Supplementary Note: Sequential side-chain swaps in a minibinder against a TNase-like domain-containing protein

The surface covered by the binder is mostly one helix of the target, a face that mixes charged and polar side chains with small nonpolar ones. A nearby strand edge and a few loop residues complete the site. The target is a TNase-like domain-containing protein from Alphaproteobacteria, and the sequence shown may be one domain of it. The binder is a 79-residue minibinder. Every structure and every binding outcome in this note is computed from predicted models; nothing here is measured.

Target sequence: MFARHIMAICASMMIAPSAWAEEEKLPGPIPARVIRVVDGDTVTVRARIWLGQDVETSVRLSGIDTPEKRGKCEAERQAALQAEAFTAARAAPDSLVFLHDVIADKYGKRVVARILSAQGEDLGRALIAARLARPYDGGHKDGWCGN

Starting binder sequence: DNYDNRSLSFEKIEGGYKIILKDGKDTYTFYVYSANDVLGLMYVLAKYGKKYRKLLKQLYEFAKKNNIPVPEKLIKALQ

Computed backbone of the complex, before any changes:
């Protein structure tokens, strides 16, 4: 019987705060092939994220609001179809686009990003300039029906 | 009322066309200035399948008349 040799190893387990909690953002450009246009502000793409590795995802255009196809008034529903056609002209199925500033959408399997056409046109800015979208930062949405 | 009220009309304008889609009492106006604008509208109509197939065929003939190459996916949607 005799003394127990206890080696006290003091391991400081300091987990850096926020390093793993920060919102993940991919600045891009991420090349992507358009699969289909869902509506004026949403496109499904196959994105090339790494060498030979693709991810299929829906992309919502960041920073904008477009009219809804199921909107409460005819004017909104008509503007929604115009916005969809505008987007399809610039991000047609099978065309190449580039994703920038990509973040995950908390509530689904889609991402929020800027989309640049192969010609370098920012699709969200083009929609706003055509009056088919409005700037949107996540606050209150104005209606599309003029009431 | 005429319950089969779906039509496309085409109005030549400076640099392109004004295309008006009438569907019953609904009217949709599209301005096309390039081949891509026409193809974009074709993709929208194609999503509606049978509902707009006659109009999609009409728009396809317009594209052919204007020497716009139409992708095979859209040609298949005419069926």

In the starting model, the binder meets the target through its third strand and first helix. On the strand, Y28 and F30 cover the target's L81 and neighboring helix residues, while the backbones of T27 and T29 hydrogen-bond to the target's Q78 and Q82. On the helix, V44 lies against L81, E84 and A85, D37 pairs with R90, and K47 pairs with E84. Each trial applies one or more swaps to the running best, which changes only when a variant is predicted to bind better.

Trial 1. The swap is K47M, on the first helix of the binder. K47 forms a salt bridge with the target's E84, and its side chain hydrogen-bonds to the backbone of the target's V37 and V38. With K47M, the predicted hold of the binder on the target loosens greatly, and the running best stays as it is. The model no longer places the binder dependably, so no new contacts can be read. Methionine is similar in length but uncharged, so the loss of the pairing with E84 is a likely reason.

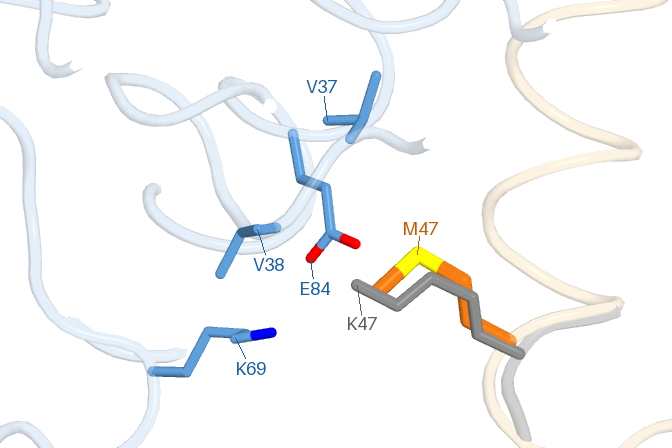
K47M laid onto the earlier design's pose, with old K47 in gray, new M47 in orange and the target's V37, V38, K69 and E84 in blue. The close-ups each come from a single predicted structure, whose polar contacts are dashed; the discussion ignores those that don't recur across predictions.

Trial 2. The swap is K73R, on the third helix, where K73 makes only slight contact with the target's I35 and D94. Engineered into the running best, K73R is predicted to preserve binding to the target, and it is not carried forward. R73 does gain contacts in the model: a salt bridge with D94, a side-chain hydrogen bond to the backbone of I35, and contact with P93. Why these bring no predicted gain is not explained by the contacts.

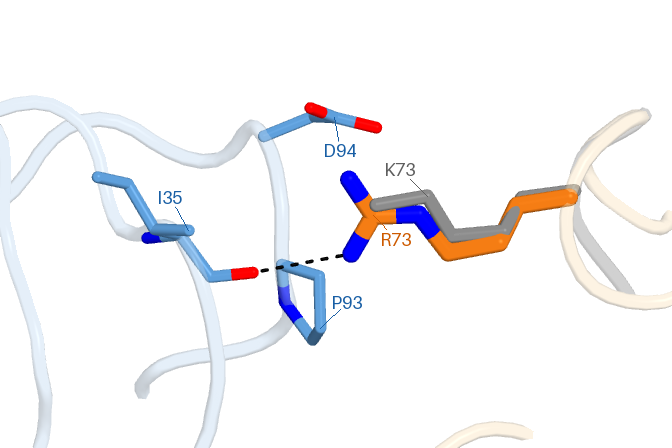
K73R, with the target's I35, P93 and D94.

Trial 3. The swap is F30Y, on the third strand, where F30 rests against the target's L81, Q82 and A85. The F30Y variant is predicted to bind the target worse, and the running best is kept. Y30 touches only Q82. Y28 loses L81 and the backbone of T27 loses its hydrogen bond to Q78, although Y43 picks up V37 and A88. The added hydroxyl probably suits the nonpolar L81 and A85 less well than a plain ring does.

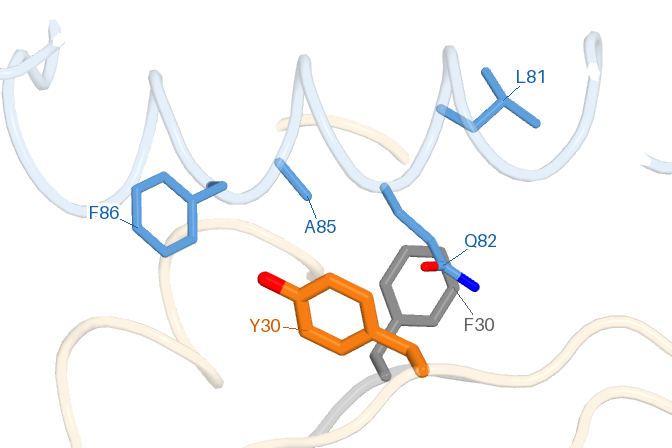
F30Y, with the target's L81, Q82, A85 and F86.

Trial 4. Here N36W is examined, on the first helix, where N36 lightly touches the target's A89. Binding to the target is predicted to be diminished by it, and the swap is dropped. The model gives no reliable placement for W36, so its contacts are unknown. Tryptophan is far larger than asparagine, and its bulk may be hard to fit beside the target helix.

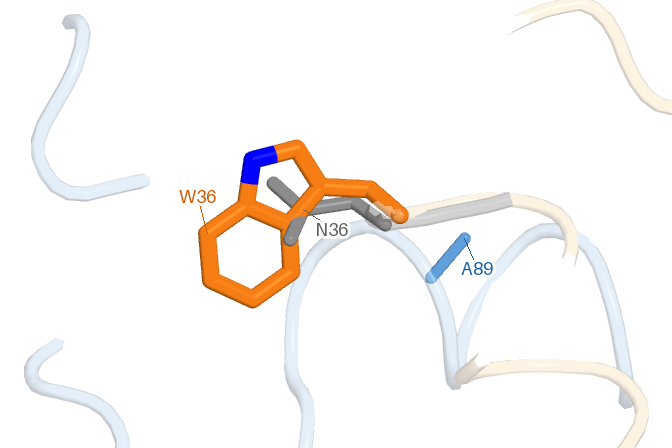
N36W, with the target's A89.

Trial 5. Three swaps come together: K25R, F30I and V44I. K25, in a loop, only grazes the target's E74; F30 covers L81, Q82 and A85; V44 sits against L81, E84 and A85. With K25R, F30I and V44I, the predicted hold of the binder on the target loosens greatly, and none is carried forward. No trustworthy contacts remain to compare. F30I removes an aromatic ring and V44I adds bulk, but this trial cannot say which swap matters.

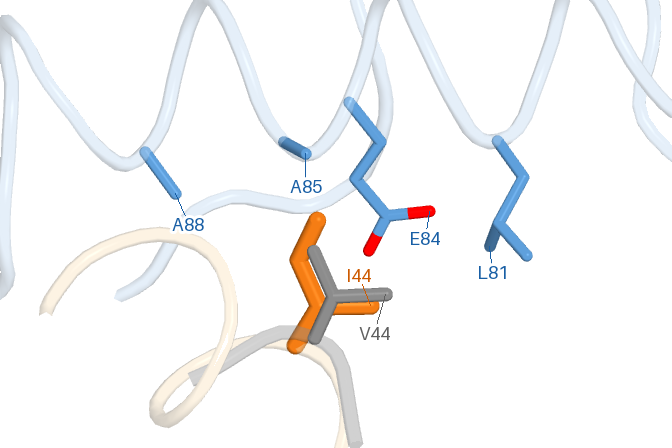
V44I laid onto the earlier design's pose, with the target's L81, E84, A85 and A88.

Trial 6. Three swaps come together again: D26E, Y43W and K73R. D26, on the third strand, lies near the target's E74, a like charge; Y43, on the first helix, touches A92 and P93; K73 has slight contact with I35 and D94. Engineered into the running best, D26E, Y43W and K73R are predicted to tighten binding to the target greatly, and all three are carried forward. E26 still sits near E74 but now forms a salt bridge with R77, W43 lies against P93, and R73 pairs with D94. Longer reach for the acid at 26 is a plausible contributor, though the trial does not divide the credit.

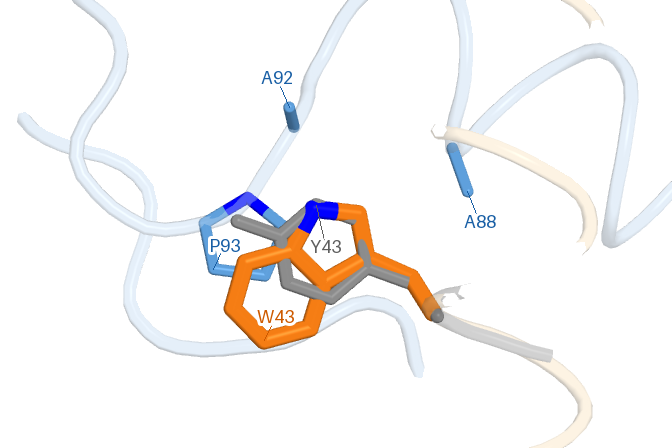
Y43W, with the target's A88, A92 and P93.

Trial 7. The swaps are E26D, Y28R and F30R, all on the third strand. E26 pairs with the target's R77, Y28 covers Q78 and L81, and F30 covers L81, Q82 and A85. The variant with E26D, Y28R and F30R is predicted to bind the target far worse, and the running best stands. No dependable interface is modeled. Two charged arginines replacing aromatic rings near L81 would be expected to cost nonpolar contact, but the swaps are not separated here.

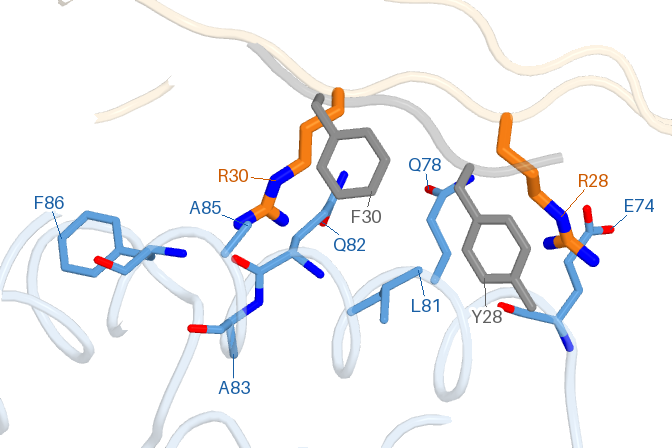
Y28R and F30R laid onto the earlier design's pose, with the target's E74, Q78, L81, Q82, A83, A85 and F86.

Trial 8. Here E26D is examined alone; E26 forms a salt bridge with the target's R77 and lies near E74. Binding to the target is predicted to be diminished by it, and E26 is retained. D26 remains close to like-charged E74 but no longer pairs with R77. The charge is the same and the side chain shorter, so reach is the likely difference.

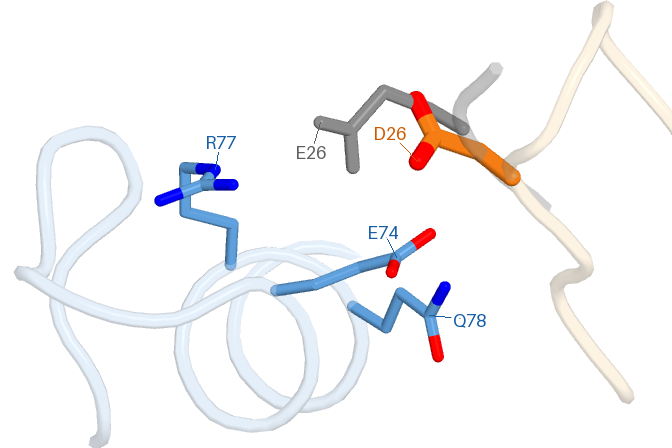
E26D, with the target's E74, R77 and Q78.

Trial 9. The swap is V44I alone, on the first helix, where V44 contacts the target's L81, E84 and A85. With V44I, the predicted hold of the binder on the target loosens greatly, and V44 stays. The model offers no reliable view of I44. Isoleucine is as nonpolar as valine but slightly larger, which suggests that space at this position is limited.

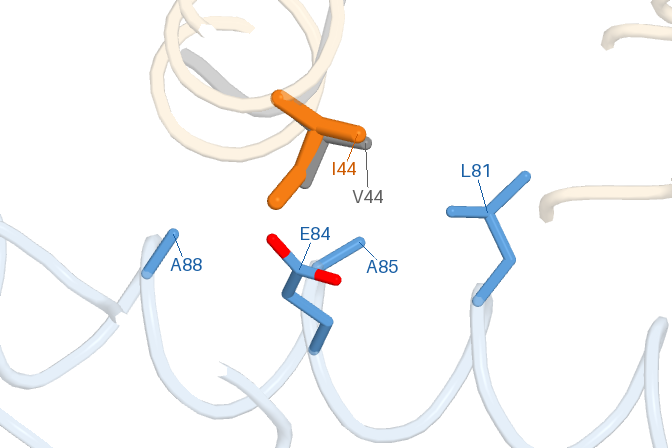
V44I, with the target's L81, E84, A85 and A88.

Trial 10. The swap is W43Q, on the first helix, where W43 lies against the target's P93. Engineered into the running best, W43Q is predicted to loosen binding to the target greatly, and it is not kept. Q43 still touches P93, while the contact of R73 shifts from D94 toward P93. Glutamine lacks the broad aromatic surface of tryptophan, a likely reason for the loss.

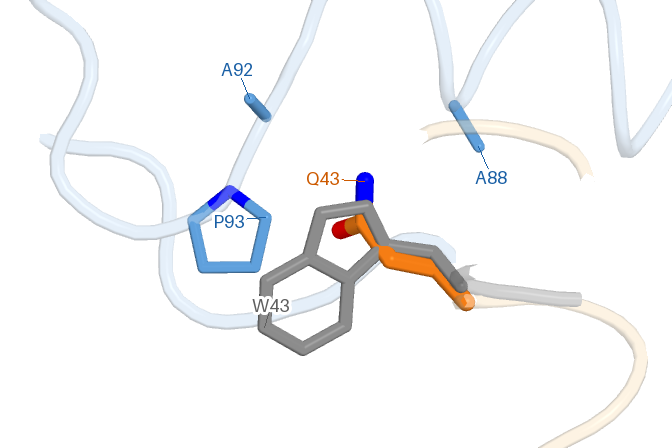
W43Q, with the target's A88, A92 and P93.

Trial 11. The swap is E26N, at the strand position that pairs with the target's R77 and sits near E74. The E26N variant is predicted to bind the target worse, and E26 is retained. N26 makes only faint contact with E74, and the salt bridge is gone. Relief from the like charge of E74 evidently does not compensate in the model; the missing negative charge opposite R77 is the likely cost.

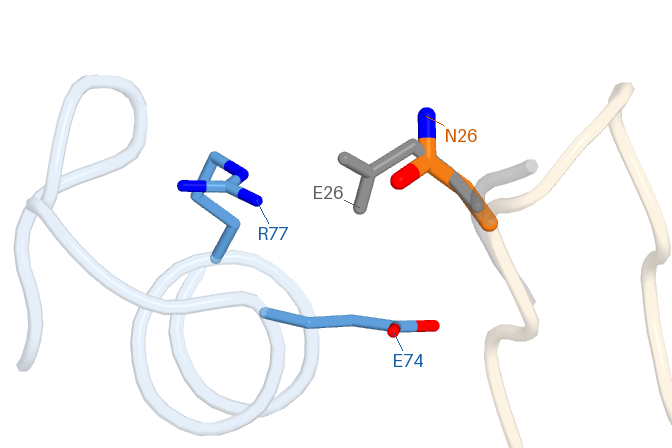
E26N, with the target's E74 and R77.

Trial 12. Here T29P is examined, on the third strand, where the backbone of T29 hydrogen-bonds to the target's Q82. Binding to the target is predicted to be enhanced by it, and P29 joins the running best. The backbone hydrogen bond to Q82 persists, and P29 also touches Q78. Y28 gains contact with R77, while Y48 loses some with L81. The extra nonpolar surface of the proline ring may account for part of the gain.

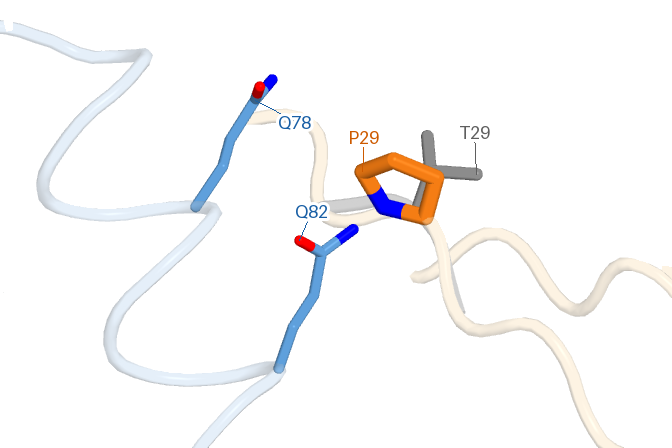
T29P, with the target's Q78 and Q82.

Trial 13. The swaps are Y28F, Y31W and Y48L. Y28 covers the target's R77, Q78 and L81; Y31, on the same strand, grazes Q82; Y48, on the first helix, lightly touches K69 and L81. With Y28F, Y31W and Y48L, the predicted hold of the binder on the target loosens greatly, and all three are dropped. No dependable contacts are modeled. Two of the swaps remove a hydroxyl, but the loss cannot be assigned to any one of them.

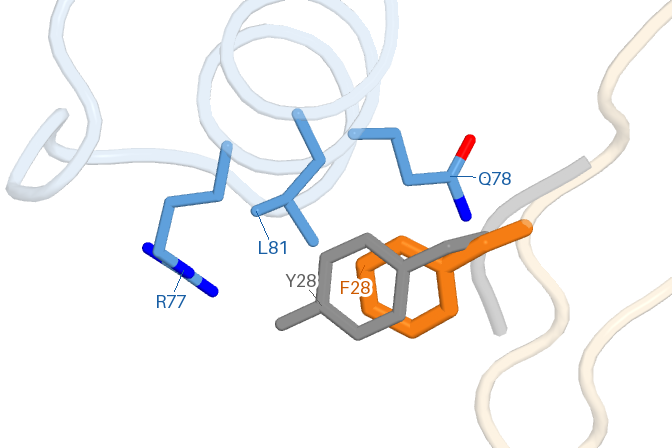
Y28F, with the target's R77, Q78 and L81.

Trial 14. The swaps are P29V, F30A and K47F. P29 touches the target's Q78 and keeps a backbone hydrogen bond to Q82; F30 covers L81, Q82 and A85; K47 pairs with E84 and bonds to the backbone of V38. Engineered into the running best, P29V, F30A and K47F are predicted to loosen binding to the target greatly, so none is adopted. The interface is not modeled reliably. Loss of the lysine's charge and of the phenylalanine's ring could each contribute.

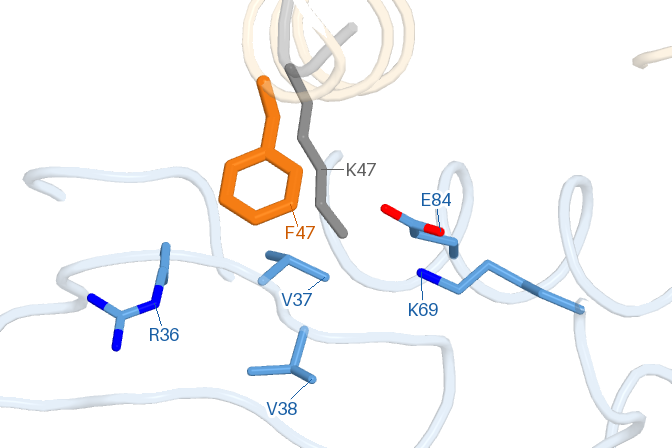
K47F laid onto the earlier design's pose, with the target's R36, V37, V38, K69 and E84.

Trial 15. The swaps are E26G, L41K and Y48K. E26 pairs with the target's R77; L41, on the first helix, slightly touches A85; Y48 lightly meets K69 and L81. The variant with E26G, L41K and Y48K is predicted to bind the target far worse, and the running best remains. The binder is placed differently: K41 now contacts the target's I49 and W50, K48 lies near L51 and G52, and G26 has no steady contact. Glycine cannot supply the acid that faced R77, but the three effects are not separable.

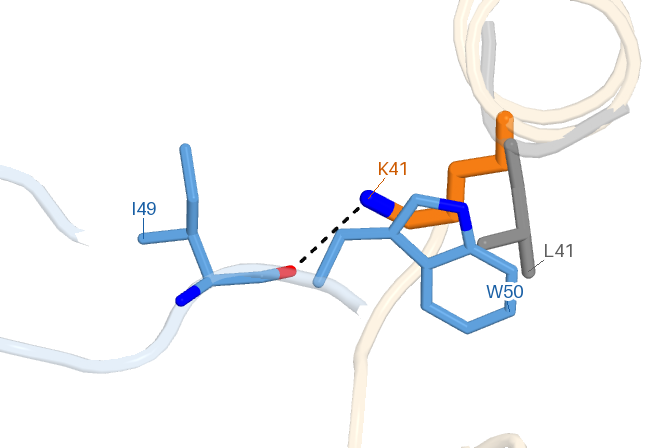
L41K, with the old binder laid onto the new pose and the target's I49 and W50 shown.

Trial 16. Here V38L is examined, at a position on the binder's first helix with no steady contact to the target. Binding to the target is predicted to be enhanced by it, and L38 is carried forward. L38 makes no steady contact either. Elsewhere, the side chain of R73 gains a hydrogen bond to the backbone of the target's I35, and the backbone of T27 loses one to E74. The contacts do not show how L38 itself helps.

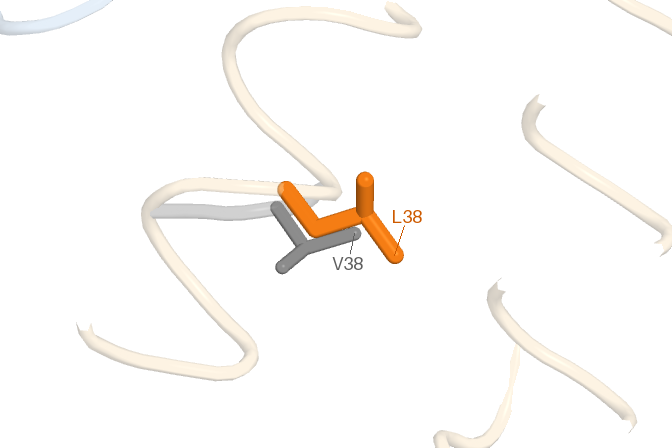
V38L, with no target residue close enough to be drawn.

Trial 17. The swaps are T27I, Y28F and K47L. T27 hydrogen-bonds to the target's E74 and, through its backbone, to Q78; Y28 covers R77, Q78 and L81; K47 pairs with E84 and bonds to the backbone of V37 and V38. With T27I, Y28F and K47L, the predicted hold of the binder on the target loosens greatly, and the running best is unchanged. No reliable contacts are modeled. Each swap removes a polar group, and K47L also removes a charge, but their shares are unknown.

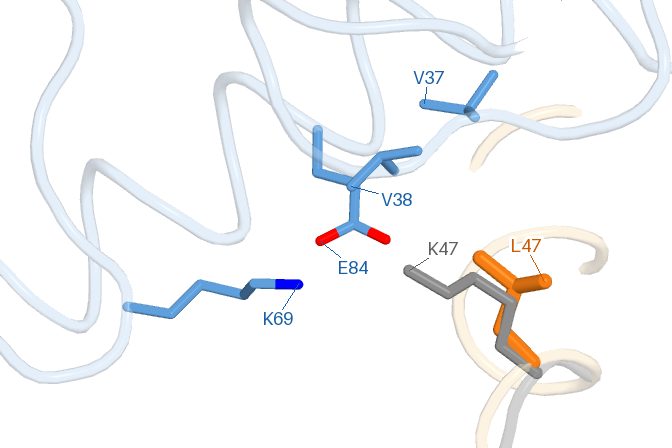
K47L laid onto the earlier design's pose, with the target's V37, V38, K69 and E84.

The overall best is therefore the design from trial 16, which carries D26E, T29P, V38L, Y43W and K73R. It is predicted to bind far better than the start, with a confidently modeled interface.

Final binder sequence: DNYDNRSLSFEKIEGGYKIILKDGKETYPFYVYSANDLLGLMWVLAKYGKKYRKLLKQLYEFAKKNNIPVPERLIKALQ

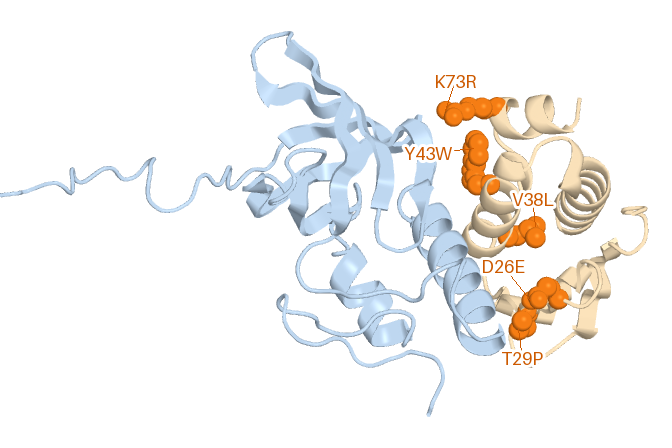
The whole final complex, with the target in pale blue, the binder in pale orange and the side chains that differ from the start as orange spheres.

What this target wants from a binder, as far as the predictions show, is a nonpolar center framed by well-placed charges. They favor an aromatic residue at F30 against L81 and A85, with tyrosine a poorer substitute, and a compact valine at 44, where isoleucine alone is costly. At 43 they favor a broad aromatic ring beside P93 over glutamine; tryptophan arrives with other swaps, so its advantage over tyrosine is unproven. At 47 they favor lysine, facing E84 and the backbone of V37 and V38: methionine alone fails, and phenylalanine and leucine fail in company. At 26 they favor glutamate, long enough to reach R77, over aspartate or asparagine. Proline at 29 and leucine at 38 each help alone, the latter without a visible contact. Arginine at 73 can pair with D94, yet alone it brings no predicted gain. Y28 looks worth keeping, but its replacements are tested only in groups. The predictions advise against uncharged residues at 47, added bulk at 36 or 44, and polar replacements at 30 or 43.